User: The target is a DUF596 domain-containing protein.

Target sequence: MEIKTVCDAVSESACGLSIGAVWQHISVECAHIPDNDAFRVEVFFTLLERLMNEGKIRLASGGEYLGGTHGQQLQQLKDAWPRGNSEDEFDDLDDTGYWFLARSPAGIVWIMPDGREIWT

Starting nanobody, numbered sequentially along the chain: QVQLVESGGGLVQAGGSLRLSCAASGLTLSTNNMAWFRRAPGKEREFVAAINWSSGRTYYADSVKGRFTISRDHAKNTVSLQMNSLRPEDTAVYYCAAGALRRVLGRKYFLGFAYWGQGTRVTVSA

All structures and effects on binding here are computed predictions, not measurements. What does Y to D at position 109 of the binder do?

Model: Predicted binding is greatly reduced. Y109, in CDR3, lies against the target's helical residues H25 and V28 and hydrogen bonds to its E29. With aspartate, the binder cannot be placed reliably. Losing the ring and putting a negative charge near E29 may both hurt.

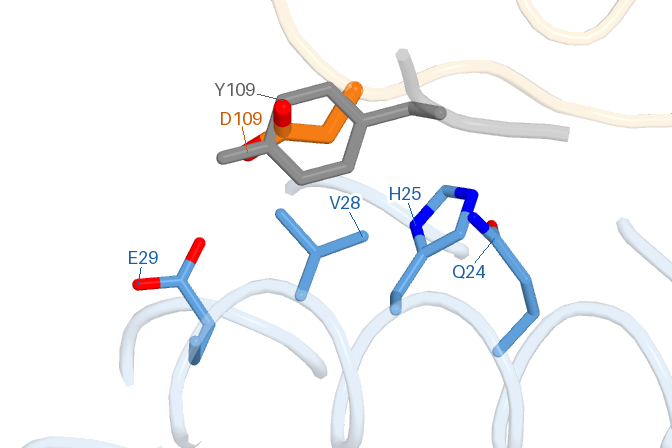
Y to D at position 109, overlaid on the earlier pose, with the old side chain gray, the new one orange and target residues Q24, H25, V28 and E29 blue. These views use one predicted model apiece and draw its polar contacts as dashes; the description keeps to bonds found in a majority of the models.

User: What about L to F at position 111?

Model: This mutant comes out behind the starting design in the prediction. L111 in CDR3 only grazes target L17. Phenylalanine rests against target L17 and H25, while binder N32 loses its packing with target D92. More local contact need not make a better interface.

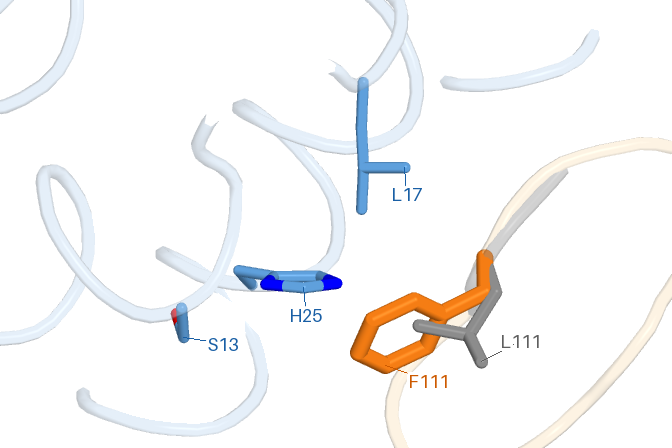
L to F at position 111, with target S13, L17 and H25.

User: And Y to A at position 109?

Model: It falls far behind in the prediction, with no dependable placement on the target. Alanine adds no charge, so losing tyrosine's packing and hydrogen bond seems damaging enough by itself.

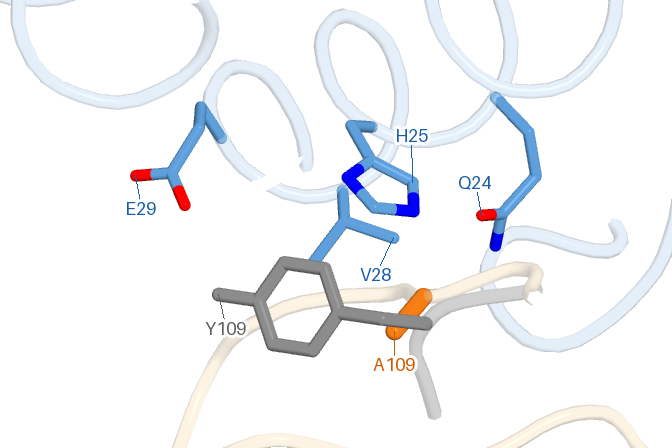
Y to A at position 109, overlaid on the earlier pose, with target Q24, H25, V28 and E29.

User: How does T to N at position 31 fare?

Model: Predicted binding is improved, making this the best design so far. Neither residue at this CDR1 position holds a steady target contact, but the binder shifts. Its N33 now packs against target Y98 and its Y59 hydrogen bonds to target D94, while its N32 and F110 release target D92 and L93, respectively. The benefit appears indirect.

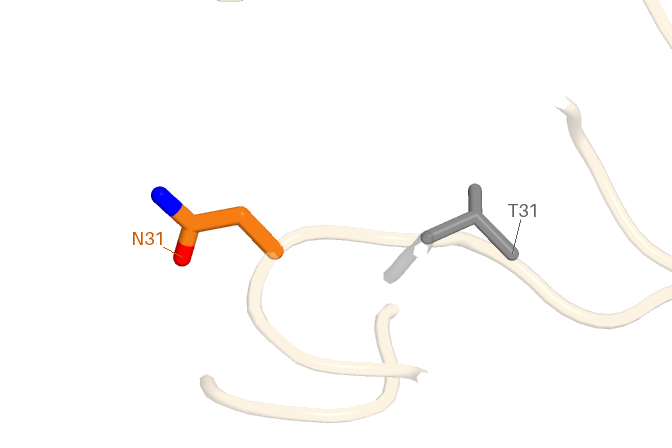
T to N at position 31, with the old binder overlaid on the new pose and no target residue close enough to draw.

User: With N31 in place, what does R to Y at position 57 do?

Model: It reduces predicted binding. R57 in CDR2 hydrogen bonds to the backbone of target D92 and leans on D94. Tyrosine instead bonds to target D95 and touches Y98, and binder Y59 loses its hydrogen bond to D94. The new contacts apparently do not repay those losses.

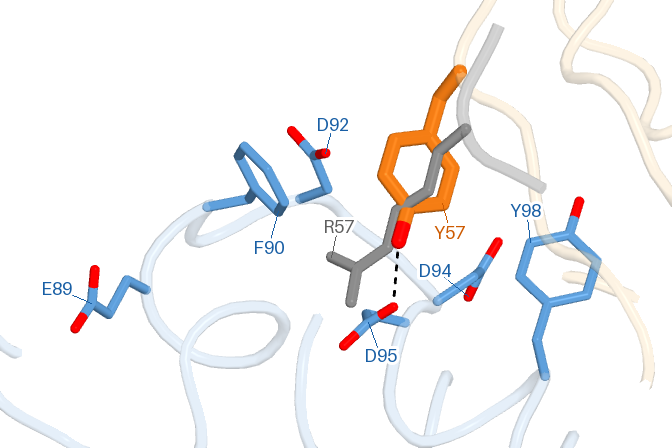
R to Y at position 57, with target D92, D94, D95 and Y98.

User: What about Y to R at position 109?

Model: The mutant comes out far behind in the prediction. Arginine could in principle pair with target E29, yet no reliable arrangement emerges. This suggests that a complementary charge cannot replace the ring lying against target H25 and V28.

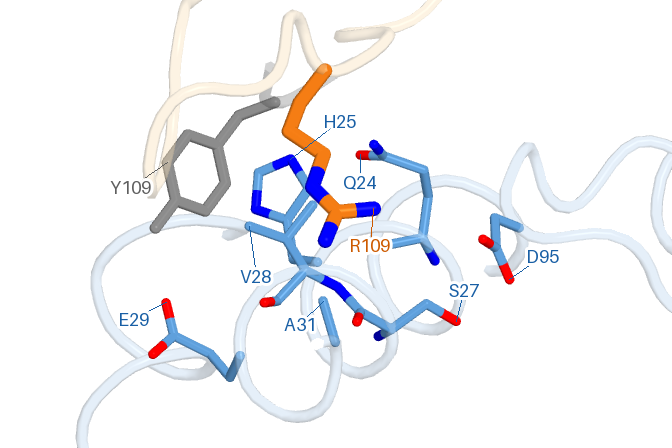
Y to R at position 109, overlaid on the earlier pose, with target H25, V28 and E29.

User: And K to E at position 108?

Model: It comes out ahead in the prediction, so E108 joins N31 in the best design so far. This CDR3 position hydrogen bonds to target Q24 through its backbone both before and after, so the contacts do not explain the gain.

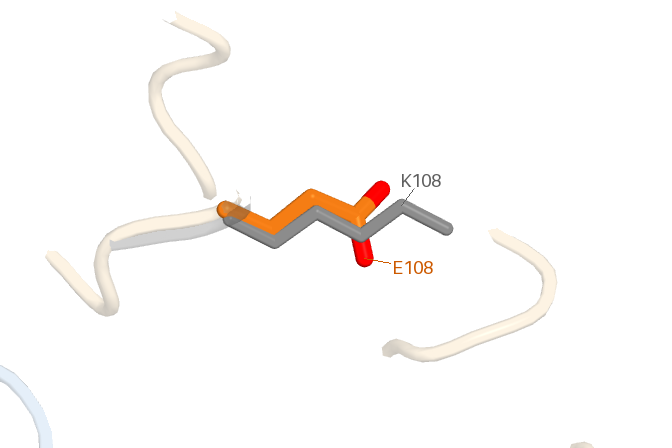
K to E at position 108, with no target residue close enough to draw.

User: What happens with N to A at position 33?

Model: Predicted binding drops sharply. N33 in CDR1 hydrogen bonds to and packs against target Y98, whereas alanine keeps no lasting contact. The binder shifts, its A50 leaves Y98, and its R57 and Y59 lose a salt bridge and packing, respectively, with target D94. In this design, N33 seems to steady that region.

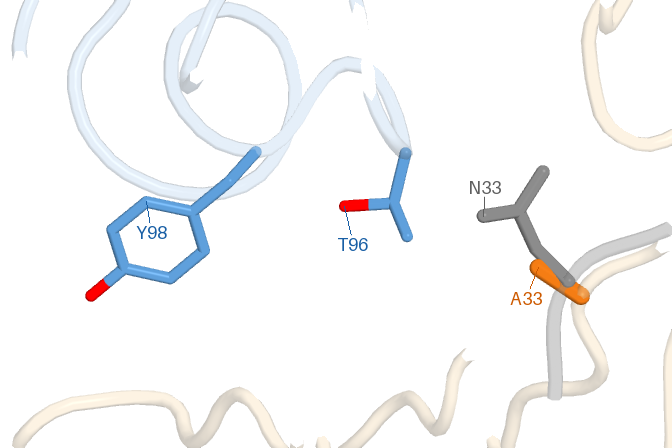
N to A at position 33, with target T96 and Y98.

User: How about N to D at position 33 together with E to Y at position 108?

Model: Predicted binding is essentially unchanged, and neither edit is kept. Binder D33 preserves the hydrogen bond and packing with target Y98, and Y108 preserves the backbone bond to target Q24, although binder A50 leaves Y98. Both edits look tolerated, but opposing effects could be cancelling.

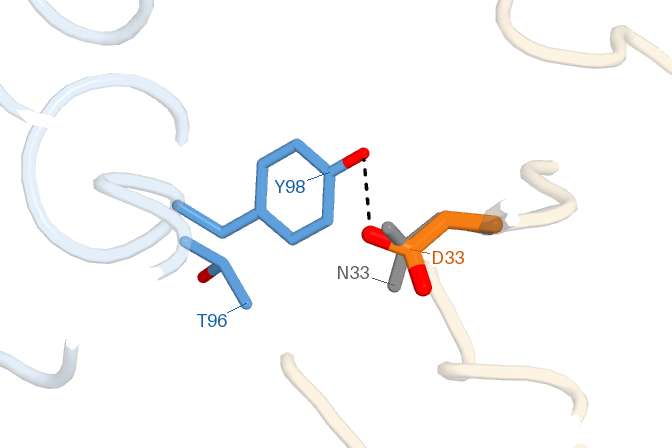
N to D at position 33, with target T96 and Y98.

User: And R to L at position 102 with F to H at position 110?

Model: The pair lands far behind in the prediction. In CDR3, leucine loses R102's faint touch on target S13. H110 keeps the backbone bonds to target Q24 and H25 and the packing on Q24, but lacks phenylalanine's contact with A21 and Y98. Binder Y59 also stops packing against target D94. The smaller, more polar ring is a plausible cause, though neither edit is isolated.

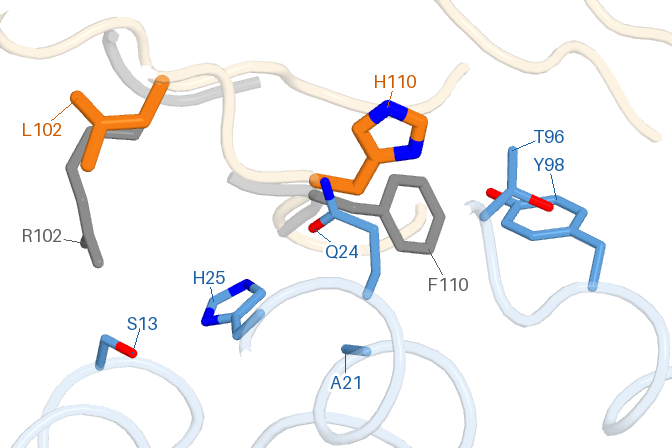
F to H at position 110 and R to L at position 102, with target S13, A21, Q24, H25 and Y98.

User: What about R to Y at position 102 with Y to E at position 109?

Model: Predicted binding is much reduced, and the binder has no trustworthy placement. Losing Y109's contacts with target H25, V28 and E29 would fit the earlier mutants, but the edit at 102 may contribute.

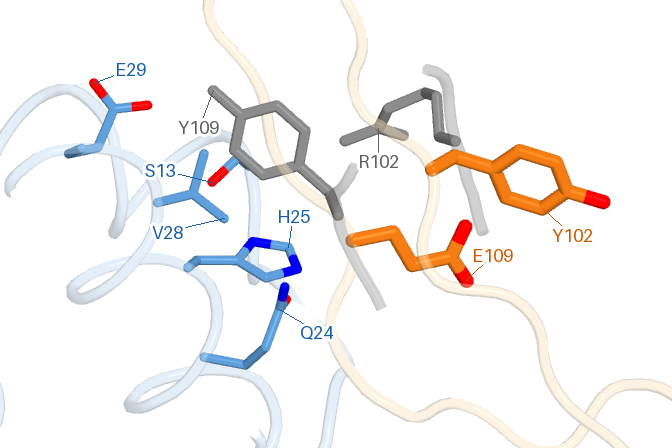
Y to E at position 109 and R to Y at position 102, overlaid on the earlier pose, with target S13, H25, V28 and E29.

User: What does G to E at position 99 do?

Model: It comes out about level in the prediction and is not carried forward. G99 in CDR3 has no steady contact, while glutamate hydrogen bonds to and rests against target Y98. The backbone of binder Y60 gains a bond to target R103, and binder F110 trades target A21 for T96, with no clear net benefit.

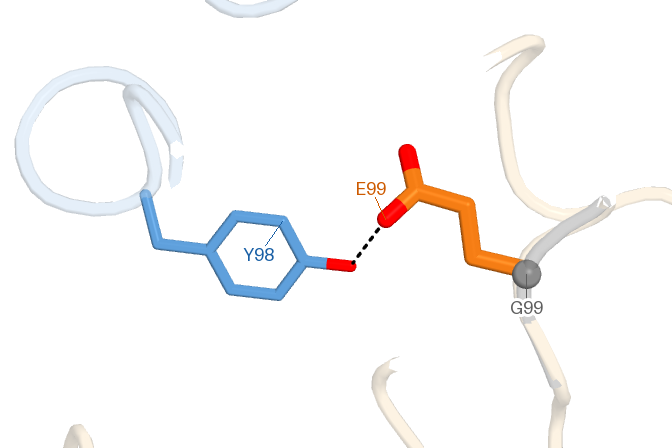
G to E at position 99, with target Y98.

User: And N to A at position 33 combined with G to E at position 99?

Model: Together they improve predicted binding, and both enter the best design so far. E99 again engages target Y98, while A33 packs against it and hydrogen bonds to it through the backbone. The changes at binder Y60 and F110 recur, binder R57 gains a bond to the backbone of target E89, and binder A50 leaves Y98.

Separately, one edit is very costly and the other neutral. E99 may take over the side-chain hydrogen bond from N33, with the small alanine leaving it room.

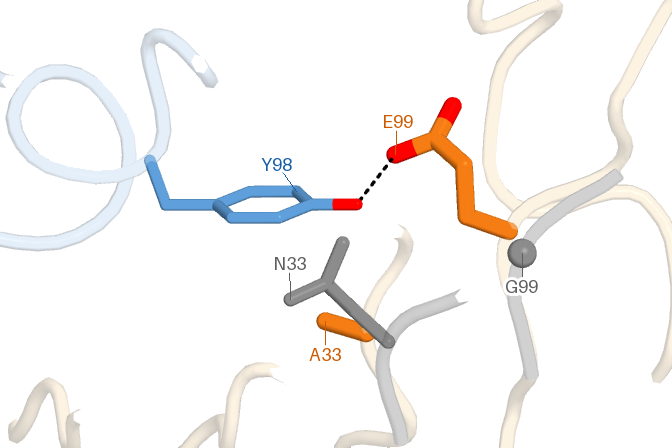
N to A at position 33 and G to E at position 99, with target Y98.

User: On this design, how does Y to R at position 109 fare?

Model: It trails far behind in the prediction. Arginine now forms a salt bridge with target E29 and touches H25, but misses V28. Binder R57 and R107 also lose packing with target D94 and E29, respectively. Even a formed salt bridge seems a poor substitute for the ring.

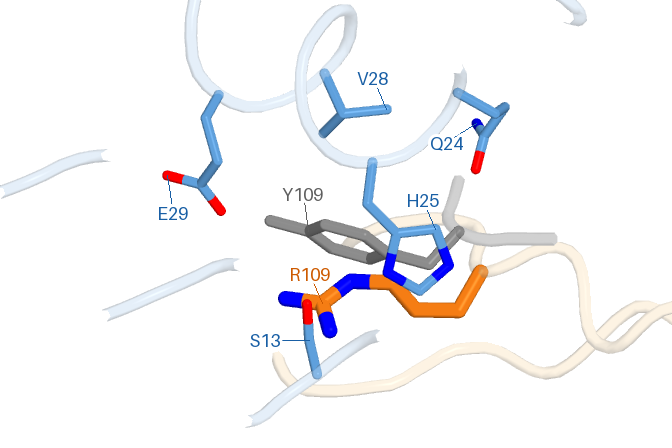
Y to R at position 109, with target H25, V28 and E29.

User: What about A to K at position 33?

Model: Predicted binding is reduced. Lysine reaches target T96 and Y98 but loses alanine's backbone bond to Y98. Binder A50 and F110 regain some packing, yet binder R57 loses its bonds to the target backbone, and binder Y60 its bond to target R103. The long side chain may disturb the fit.

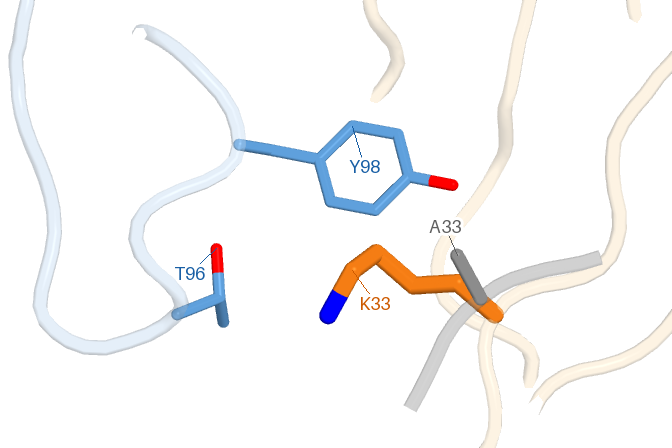
A to K at position 33, with target T96 and Y98.

User: And A to I at position 33?

Model: This mutant also comes out behind in the prediction. Isoleucine packs against target Y98 without the backbone bond. Binder A50 returns to Y98, while binder R107 loses packing with target E29. Since isoleucine is uncharged, bulk is the likelier shared problem.

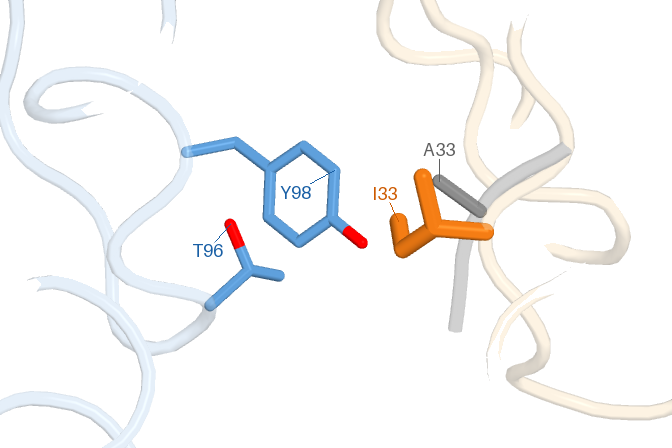
A to I at position 33, with target T96 and Y98.

User: What does R to Y at position 57 do on this design?

Model: Predicted binding stays about the same, and R57 is retained. Tyrosine keeps only the packing on target D92, giving up the D94 salt bridge and the bonds to the E89 and D92 backbones. The contacts do not readily explain this tolerance, though binder Y59 keeps its bond to D94 this time.

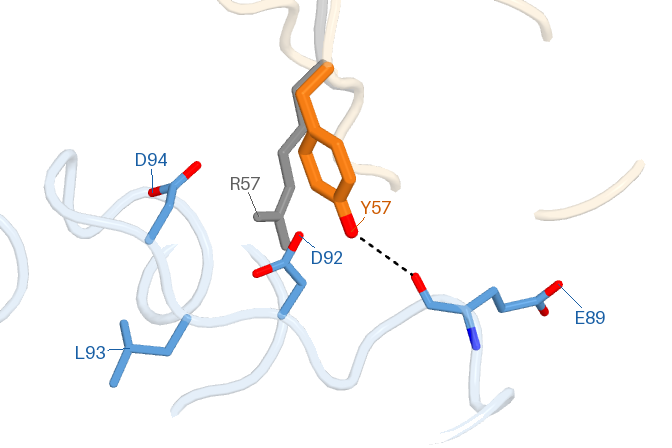
R to Y at position 57, with target E89, D92, L93 and D94.

User: How about A to V at position 33 with Y to G at position 59?

Model: Predicted binding falls steeply. Valine touches target Y98 but lacks the backbone bond. Glycine, in CDR2, merely brushes target F90, losing Y59's bond to D94 and packing against Y98. Binder R57 and R107 also lose contacts. Removing the tyrosine probably matters, but the two effects cannot be separated.

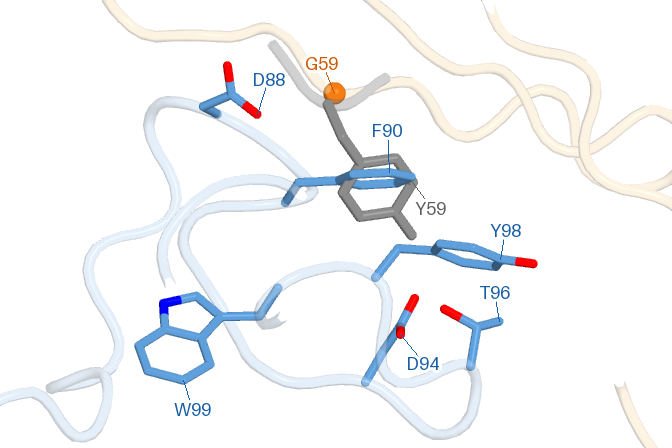
Y to G at position 59, with target F90, D94 and Y98.

User: Which design is best overall?

Model: It carries T to N at position 31, N to A at position 33, G to E at position 99 and K to E at position 108. It comes out far ahead of the start in the prediction, with a confidently modelled interface.

Final sequence: QVQLVESGGGLVQAGGSLRLSCAASGLTLSNNAMAWFRRAPGKEREFVAAINWSSGRTYYADSVKGRFTISRDHAKNTVSLQMNSLRPEDTAVYYCAAEALRRVLGREYFLGFAYWGQGTRVTVSA

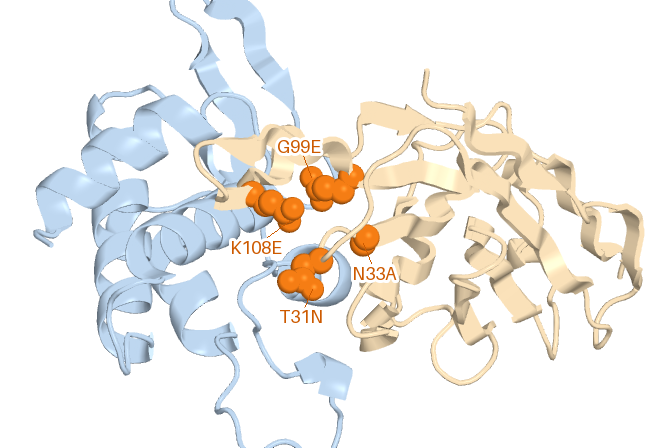
The whole final complex, with the target pale blue, the binder pale orange and the side chains that differ from the start as orange spheres.

User: What does this target want from a binder?

Model: The predictions favor tyrosine at binder position 109, against target H25, V28 and E29. Around target Y98, they favor a small A33 paired with E99, and probably the aromatic Y59 and F110, although evidence for those two comes from paired edits. N31 and E108 help without new contacts of their own.

In the modelled interface, binder F47 and F113 also cover target L101, while binder R57, D62, K65 and R107 form salt bridges with target D94, R103, D88 and E29, respectively. Of these, only R57 is varied, and its value depends on the surrounding design.

The predictions argue against replacing Y109, putting bulky residues at 33 alongside E99, or shrinking N33 to alanine without E99 there to engage target Y98.